A methionine on a surface helix stood out in this site, bordering a nonpolar strip among many charged side chains. It belonged to the target, the bacterial chromosome-partitioning ATPase Soj. Every structure and binding outcome here was computed, and none was measured.

Target sequence: MSSQELVGLAEVADLANVSRTVVSNWRTRDNRFPTPVADLRSGPVFDFDDIVKYLMRRKKAVAQVIATINLKGGVGKTTTTIGLAEFLSAEFGKKVLVIDLDPQTNATTVLIGEDRWRELNDRGQTLVSLFTDALRRAGEDASFDLDASLQRQVSPVKEVRTVDLLPSSLDLIDVQDRLASMPSGQFYSDNPTDLLRRAVKPVLNNYDYVLVDCPPNLGIVTLNGLRIADGYIIPTIPDVLSTYGIPQIQSRVMSFADNIGETIHELGIVITKYRSASTVHATTINRLVDSEDLPPVFDTWVPEGNAIAASAEYSTTATLRQKYQYQGGYEVFRALAKEFISAADEIA

Starting minibinder, the first parent sequence: SLTKKERKLSRKVSTEAEDLLDDLDDEGMTDPEDMAVEVIRILRAKYPEITYRIIHVVINAVQRWAEQEAAGLGEKRKRRRRARR

The predicted pose of the binder on its target:
């Protein structure tokens, strides 16, 4: 352990996952940046341990925005999103925002209940107002109010104290259709995929994670979610029909990311509704794991089960152990959240 | 970017890093910077194929662990880890 490992600027950039230009700026602007142990013709060299300690001192300021996407309904997408949010909060101490873009409002009603959702919806305090504002005529005022729409400290589980929500509404169905039918020249100079990004920019960095629960399509509402996403996960039942669309998701997301000049990372496939006795499930999982062209498969598989199905209902409990008390549900979602954090550590 | 094989390794070592950090903390090492250096040393001895890009992922994991300790969540995590069978 007394051996001194030396690194140059290229290796520092790799250790920090930034460009060499960013490292150069640190050297110039941050007087805490390590002193080189030598200056070679090829450039300065630094002690590896000094660089590691320096990187430990630098804080990350950027929330990680992860979309949950599948083109097929009924695959456990909302259950996965909610389970991740609740466990990231209570078990791992993270601040989480859930953005519900699905018109079916399942994530919204699981987190706040139908009565509270109805009150917000009646006052226009859902994401519907944001997208409706894009359709307004000249002289009409914008109605979306971020502060009023953002619901703080949601979840019926008492120990879950750091999950917030931007709620959805069934009215998104009509608004999405109307947005998709407008010629681009009829939008007030704005790209219709930028609406959510501009609206949430003031609050995104208040969170460690932002989870976007997308509808089962790649329409304009989903593209608004992808516009802000750093990456995505694909919850899927491990059978032939449910997995058939994964390459299309990859292709469409990559095409959109190219069009906006961004990268949207594939965090992986989350196996849901797994049945251990199913030969089809086992065979399909093996095929997904062995495929070089598909995203990685999470090692944690969410089983089919009553406790997990019941987690999609609004019901007050004190702890996650109570909510997920049967069939190993608590341990599964804790492991899934832990693995999700590890996957997210891979993105910038 | 990381290859699929590199992503699998990085996720594995990120998970193992948390267990190592809990062990080091139990043994009395309290400075997260020193803990990062030691965790990286241990993991590289076990997995010689770890690259600098994967070490970046380990550093992120150590920072995350340190945030949990500062927020008072460390003892709850350790009790759960010891209780698992």
């Amino acid at each position: 352990m007394s051996s001194q490992e030396l690194v140059g600027l290229a290796e520092v950039a790799d250790l920090a996952n930034v460009s060499r230009t960013v490292v150069s700026n640190w050297r110039t602007r941050d007087n805490r940046f390590p002193t080189p142990v030598a200056d070679l013709r090829s450039g300065p060299v630094f002690d590896f341990d000094d660089i590691v300690k320096y990187l430990m001192r630098r804080k990350k300021a950027v929330a990680q925005v992860i979309a949950t996407i599948n083109l097929k309904g009924g695959v456990g997408k909302t259950t996965t999103t909610i389970g991740l949010a609740e466990f990231l909060s209570a078990e791992f101490g993270k601040k989480v925002l859930v953005i519900d873009l699905d018109p079916q409002t399942n994530a919204t009603t699981v987190l706040i209940g139908e009565d509270r959702w109805r009150e917000l919806n009646d006052r226009g305090q859902t994401l519907v107002s944001l997208f409706t504002d894009a359709l307004r005529r000249a002289g009409e005022d914008a109605s979306f109010d971020l502060d009023a729409s953002l619901q703080r400290q949601v979840s019926p589980v008492k120990e879950v104290r750091t999950v917030d929500l931007l709620p959805s509404s069934l009215d998104l169905i009509d608004v999405q259709d109307r947005l998709a039918s407008m010629p681009s020249g009829q939008f007030y100079s704005d790209n219709p995929t930028d609406l959510l990004r501009r609206a949430v920019k003031p609050v995104l960095n208040n969170y460690d994670y932002v989870l976007v629960d997308c509808p089962p399509n790649l329409g304009i509402v989903t593209l608004n979610g992808l516009r802000i996403a750093d990456g995505y996960i694909i919850p899927t039942i491990p059978d032939v029909l449910s997995t058939y669309g994964i390459p299309q998701i990859q292709s469409r997301v990559m095409s959109f990311a190219d069009n906006i000049g961004e990268t949207i990372h594939e965090l992986g496939i989350v196996i849901t509704k797994y049945r251990s006795a199913s030969t089809v499930h086992a065979t399909t999982i093996n095929r997904l794991v062995d495929s070089e062209d598909l995203p990685p498969v999470f090692d944690t598989w969410v089983p089919e089960g009553n406790a997990i199905a019941a987690s999609a209902e609004y019901s007050t409990t004190a702890t996650l152990r109570q909510k997920y008390q049967y069939q190993g549900g608590y341990e599964v979602f804790r492991a899934l959240a832990k693995e999700f954090i590890s996957a997210a550590d891979e993105i910038a | 970017s990381l290859t699929k094989k590199e992503r699998k390794l990085s996720r594995k070592v990120s998970t193992e890093a948390e267990d190592l950090l809990d062990d080091l903390d139990d043994e009395g090492m309290t400075d997260p910077e020193d803990m990062a250096v030691e965790v990286i040393r241990i993991l590289r001895a076990k997995y010689p194929e770890i690259t600098y890009r994967i070490i970046h992922v380990v550093i992120n994991a150590v920072q995350r662990w340190a945030e949990q300790e500062a927020a008072g969540l460390g003892e709850k995590r350790k009790r759960r880890r010891r209780a698992r069978r």

The model suggested that V37N with H56I left affinity for the target lower than before. In binder helix 2, V37 had rested against target D49, V52 and K53, whereas asparagine kept only D49. In helix 3, H56 had hydrogen-bonded to the backbone of target L15 and lain along L15, A16 and N17, whereas isoleucine only grazed L15. Either loss could have been responsible.

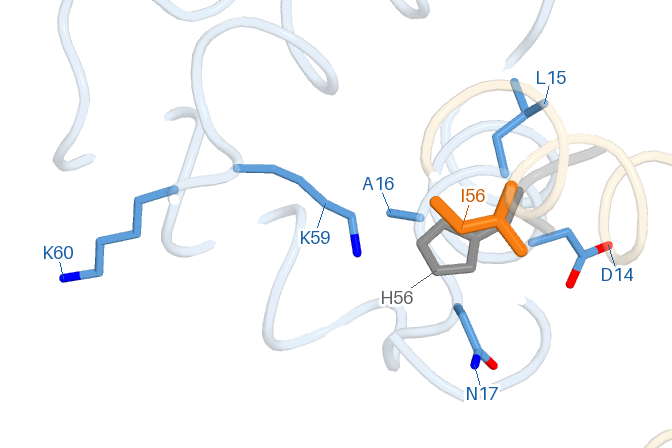
H56I near target L15, A16 and N17, with the old side chain gray, the new one orange and target residues blue. Each close-up shows one of several predicted models, with close polar atoms joined by dashes; some don't hold up in repeat predictions, and the text doesn't count them.

Under K8N, predicted binding was essentially unaffected. K8 in binder helix 1 had formed a salt bridge with target D299, and asparagine found no lasting partner. The bridge seemed dispensable, although a new one between binder R11 and target E339 may have compensated. The parent sequence kept K8.

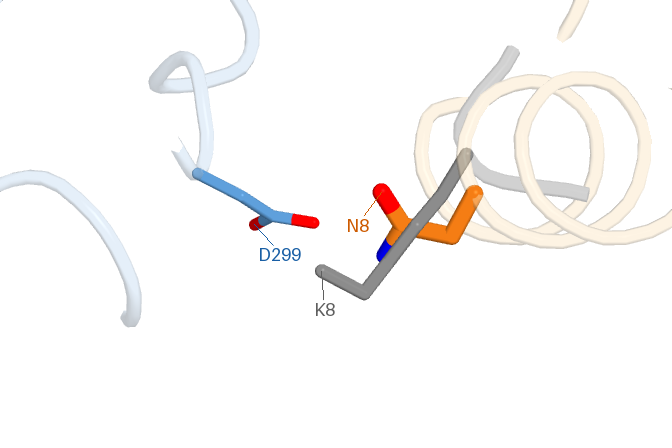
K8N beside target D299.

Swapped into the parent sequence, L73E did not appreciably alter modelled binding. L73 in binder helix 4 had leaned on target G93, and glutamate made no persistent contact. That small patch of packing apparently mattered little, and the replacement was not kept.

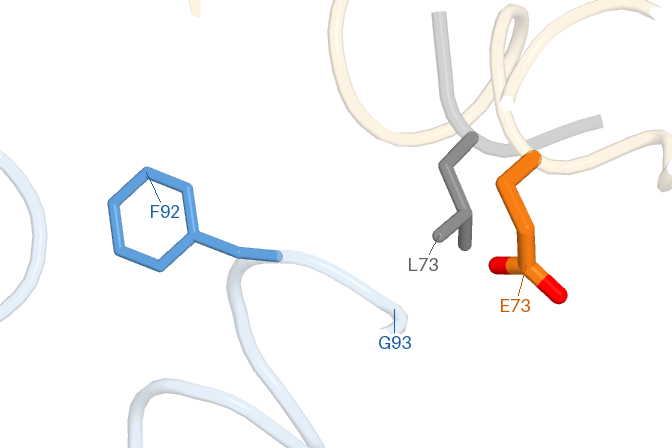
L73E beside target F92 and G93.

The model suggested that R7M with R80W left affinity higher than before. In helix 1, methionine gave up the arginine's hydrogen bond to the backbone of target E266 but still lay against P296 and E346. In helix 4, R80 had paired with target E91 and hydrogen-bonded to Y330, while sitting close to the positive R321 and R334. Tryptophan lay against R334 instead, plausibly trading repulsion for packing. This variant alone could not divide the credit, and both replacements entered the parent sequence.

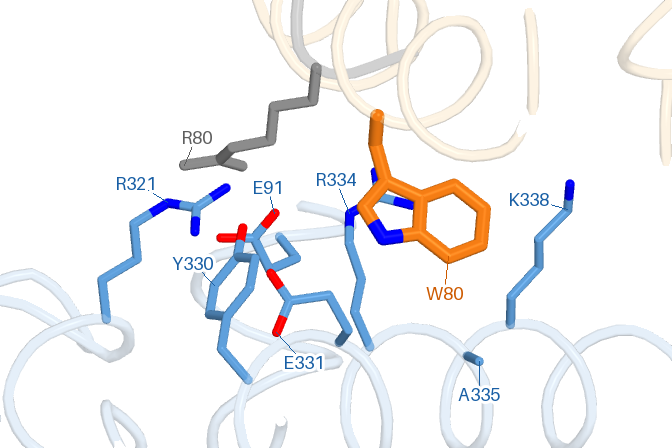
R80W among target E91, R321, Y330 and R334.

Under E33D with Q63M, computed binding was worse. The shorter aspartate in helix 2 kept the salt bridge to target R57 but no longer lay against that residue. Q63 in helix 3 had hydrogen-bonded to the backbone of target L55 and R58, while methionine offered only packing, against M56 and K59. Losing those bonds was a plausible cost, though neither replacement was tested alone.

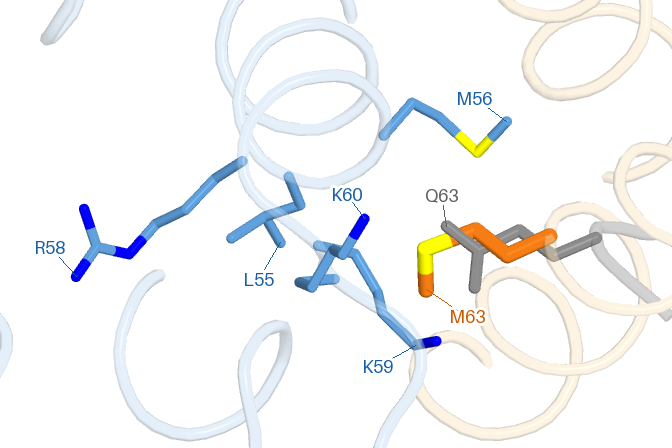
Q63M near target L55, M56, R58 and K59.

Placed in the parent sequence, M7R impaired predicted binding. Arginine regained its hydrogen bond to the backbone of target E266 and touched P296 and E346, as methionine had. Because binder W80 stayed, this reversal isolated a preference for methionine at position 7. Perhaps one hydrogen bond could not repay the cost of drawing a charged group out of water beside a proline.

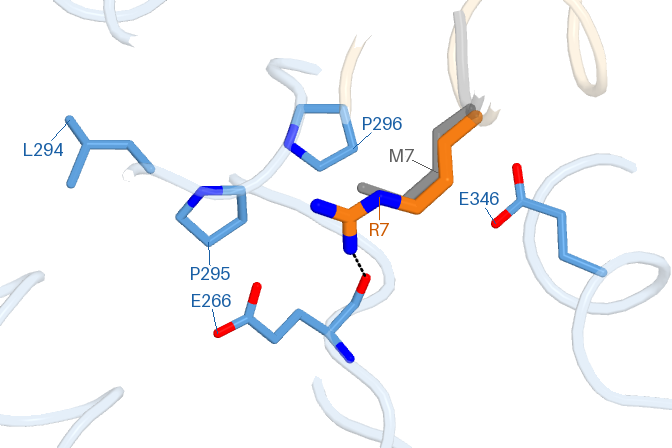
M7R near target E266, P296 and E346.

According to the model, K4W with Y52K left affinity lower than before. Tryptophan in helix 1 spread over target E266 and L294 through P296, but exchanged several of the lysine's backbone hydrogen bonds for one to E292. Y52 in helix 3 had hydrogen-bonded to target E5 and nestled against V7, E11, L15 and F48. Lysine kept only L15 of these and paired with D14. The lost aromatic packing looked costly, but K4W may have contributed.

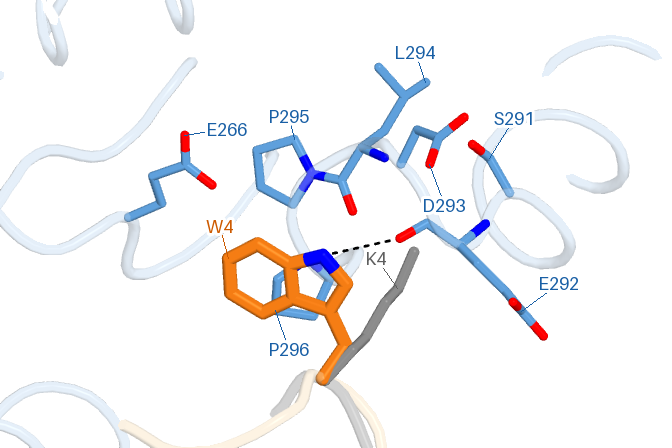
K4W near target E266, E292, L294 and P296.

With R64P, expected binding was worse. R64 in binder helix 3 had formed a salt bridge with target D345 and lain against K94 and I341, whereas proline only brushed K94. Proline also lacks the backbone NH that a helix uses for hydrogen bonding, so it may have strained this central helix.

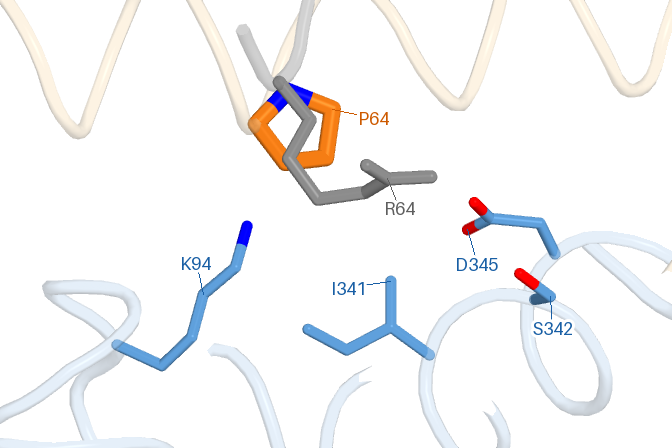
R64P near target K94, I341 and D345.

Introduced together, A36Y and Y52I severely impaired modelled binding. Tyrosine in helix 2 touched target M56, just as alanine had, so its bulk gained no new partner. Isoleucine at position 52 kept target E11 and L15 but lost V7, F48 and the hydrogen bond to E5. As in the variant containing Y52K, binder H56 lost its bond to the backbone of target L15. Y52 may therefore have helped seat this end of helix 3, although crowding at position 36 could not be excluded.

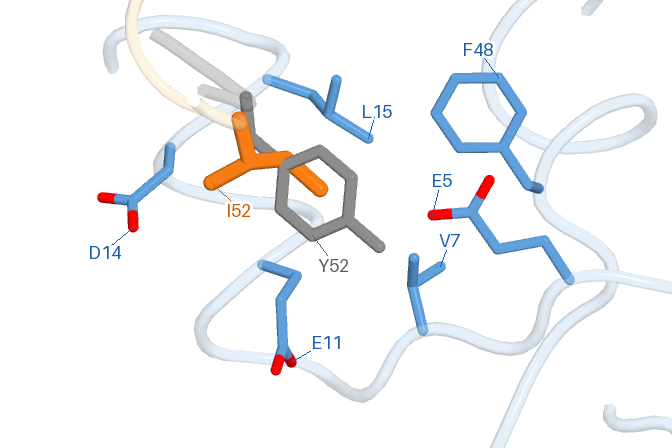
Y52I among target E5, V7, E11, L15 and F48.

The model indicated that M7R with K76R left affinity lower than before. R7 again reached the backbone of target E266. R76 in helix 4 kept the lysine's salt bridge to target E91 and added another to E159. Since M7R had been unfavorable alone, it could explain the decline, and any benefit from the added bridge was too small to offset it.

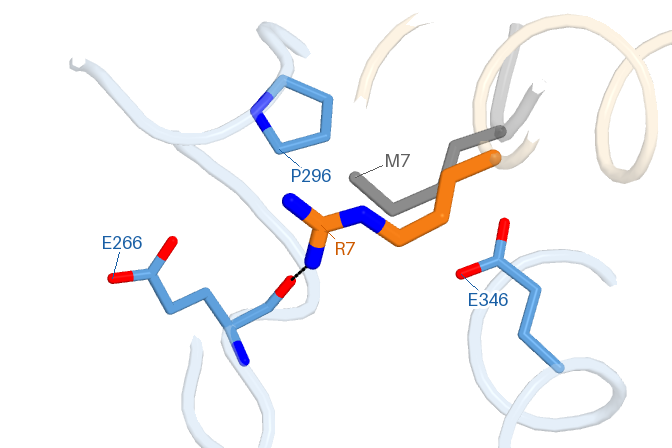
M7R beside target E266, P296 and E346.

Under S14Q with L73H, predicted binding was worse. Glutamine in helix 1 kept the serine's hydrogen bond to target S342 and added packing and a backbone bond there, while binder R11 lost its contact with S342. Histidine gave up the leucine's packing against target F92 and only skimmed E91 and G93. The earlier tolerance of L73E hinted that the longer glutamine was the problem, but L73 had not then been resting on F92, so the cause stayed uncertain.

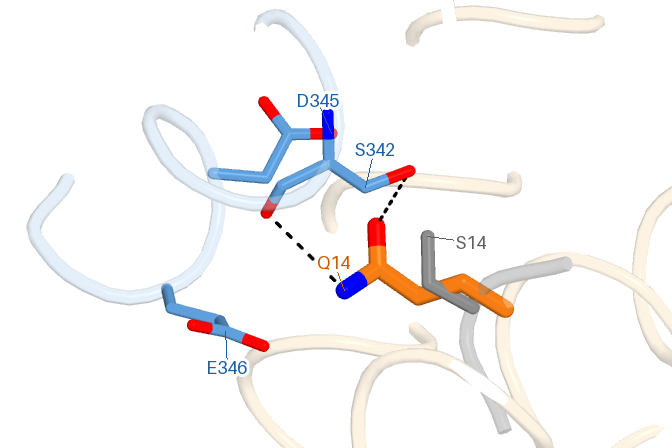
S14Q near target S342, D345 and E346.

Swapped into the parent sequence, I59W weakened computed binding. I59 in helix 3 had fitted against target V52, L55 and M56 on the nonpolar strip. Tryptophan reached the backbone of target L15 with a hydrogen bond but lost V52, and binder V37 and Q63 also shed contacts. The large ring probably disturbed a close fit that suited isoleucine.

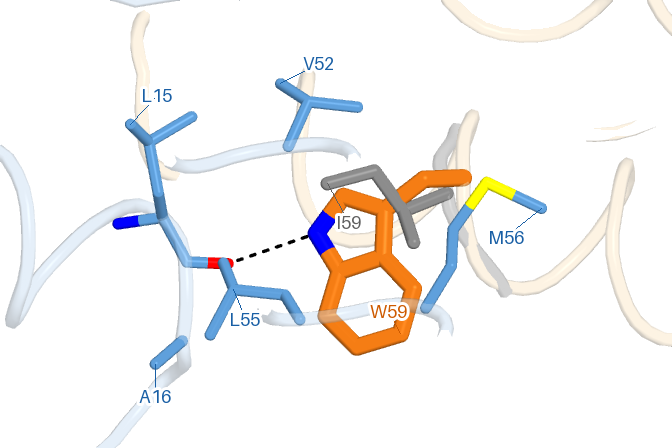
I59W among target L15, V52, L55 and M56.

The model suggested that E33H left affinity about where it was. Histidine in helix 2 lost the salt bridge to target R57, kept the packing against K53 and R57, and added M56. Either the charge pair was worth little or the extra packing made up for it. The parent sequence retained E33.

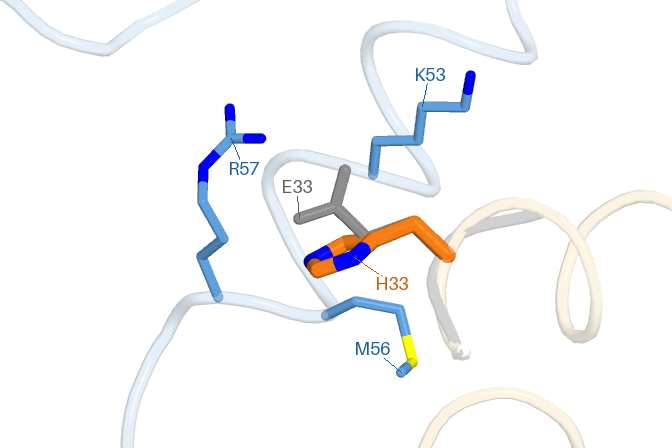
E33H beside target K53, M56 and R57.

Under S10R, modelled binding was worse. Serine and arginine both touched target E346 from helix 1, but with arginine present, binder R11 and V57 no longer lay against that glutamate. No salt bridge formed at position 10 despite the opposite charges, so the long side chain seemed mainly to displace its neighbors.

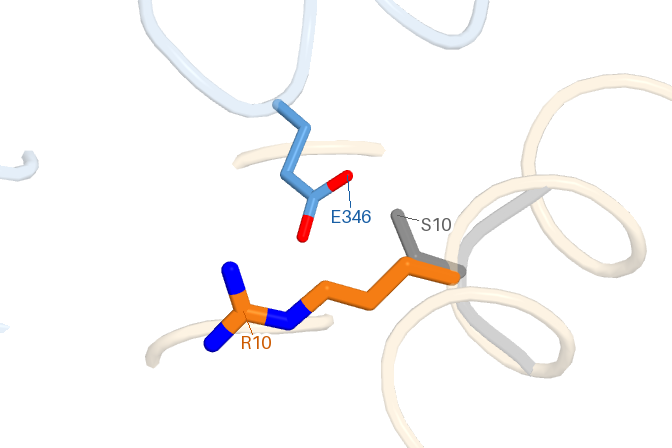
S10R beside target E346.

Placed in the parent sequence, L21A boosted predicted binding. Neither leucine nor alanine at this helix 1 position had a lasting contact with the target, and the contacts did not explain the gain. Alanine favors helices, so an effect on the binder's own fold was possible. The replacement was carried forward.

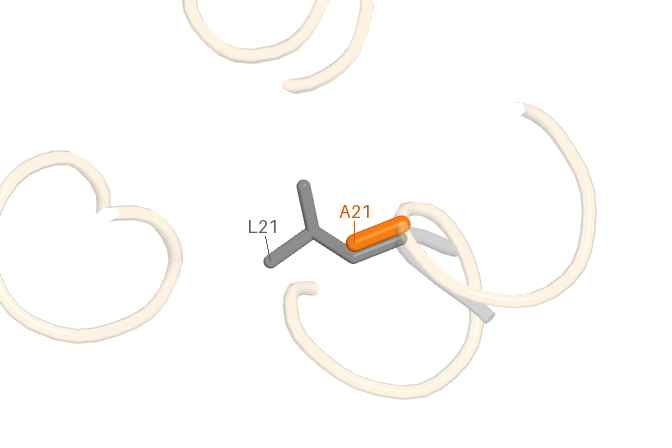
L21A, with no target residue near enough to be drawn.

By the model's estimate, S14V left affinity lower than before. Valine still touched target S342 but could not supply the serine's hydrogen bond, and its branched side chain is also a poor helix former. Together with the variant containing S14Q, this suggested that position 14 suited a side chain both small and polar.

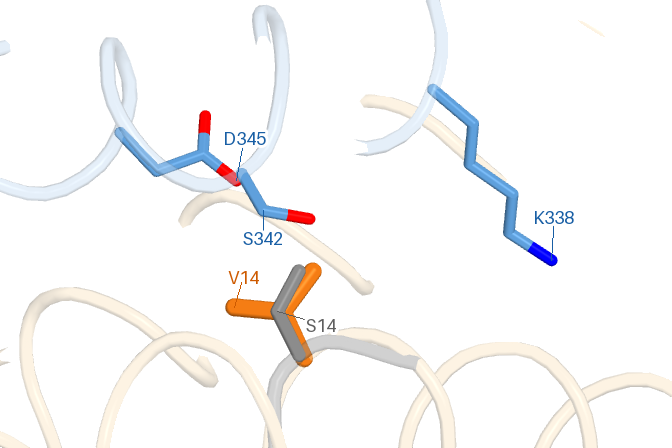
S14V near target K338, S342 and D345.

Under R64N, expected binding was better. Arginine had paired with target D345 and touched I341, but it also sat near the positive K338. Asparagine hydrogen-bonded to both K94 and D345 of the target, and binder Q68 came to rest on target F92. Unlike proline, it kept a polar link to D345 and a normal backbone, and shedding the charge probably eased repulsion from the nearby lysines. The replacement was kept.

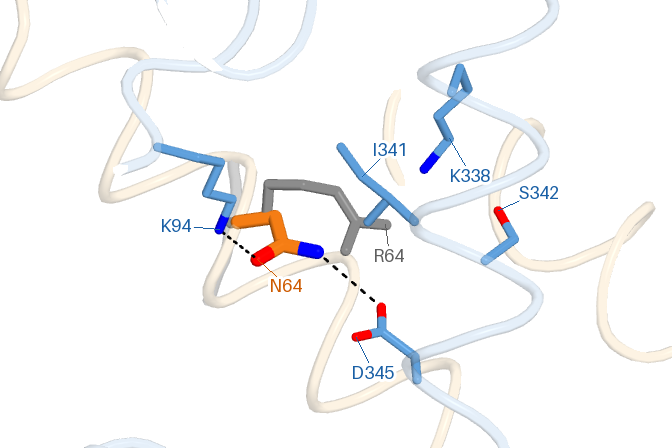
R64N among target K94, K338, I341 and D345.

The best design overall carried R7M, L21A, R64N and R80W. It was predicted to bind far better than the start, and its interface was modelled with confidence.

Final sequence: SLTKKEMKLSRKVSTEAEDLADDLDDEGMTDPEDMAVEVIRILRAKYPEITYRIIHVVINAVQNWAEQEAAGLGEKRKRWRRARR

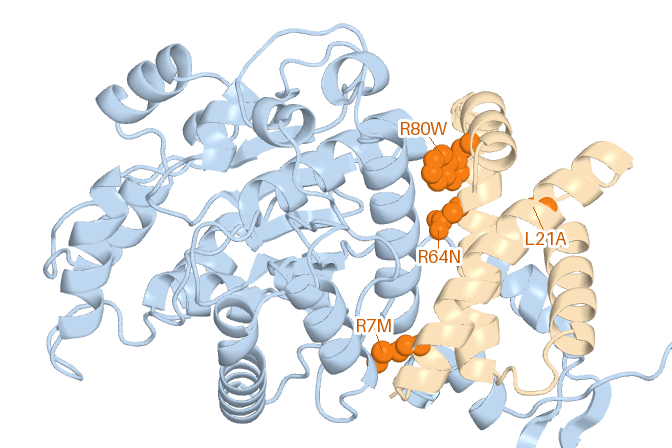
The final complex, with the target pale blue, the binder pale orange and side chains that differ from the start as orange spheres.

The predictions favored a binder that covered the nonpolar strip of Soj closely. Binder V37 and I59 supplied medium-sized nonpolar side chains around target V52, and binder Y52 set an aromatic ring against target V7, L15 and F48. Beside them, binder H56 and Q63 hydrogen-bonded to the target backbone. Of these positions only 59 was tested alone, so the other preferences were less certain.

On the charged part of the site, the predictions favored uncharged side chains at several binder positions: methionine at 7 against target P296, serine at 10 and 14 against target E346 and S342, and asparagine at 64 between target K94 and D345. Alanine was preferred at 21, away from the interface, while tryptophan at 80 lay against target R334 without its own contribution being established. Binder positions 8, 33 and 73 each tolerated a replacement. The changes to avoid were added bulk at 10 or 59, valine at 14, arginine at 7, proline at 64 and, probably, loss of the tyrosine at 52.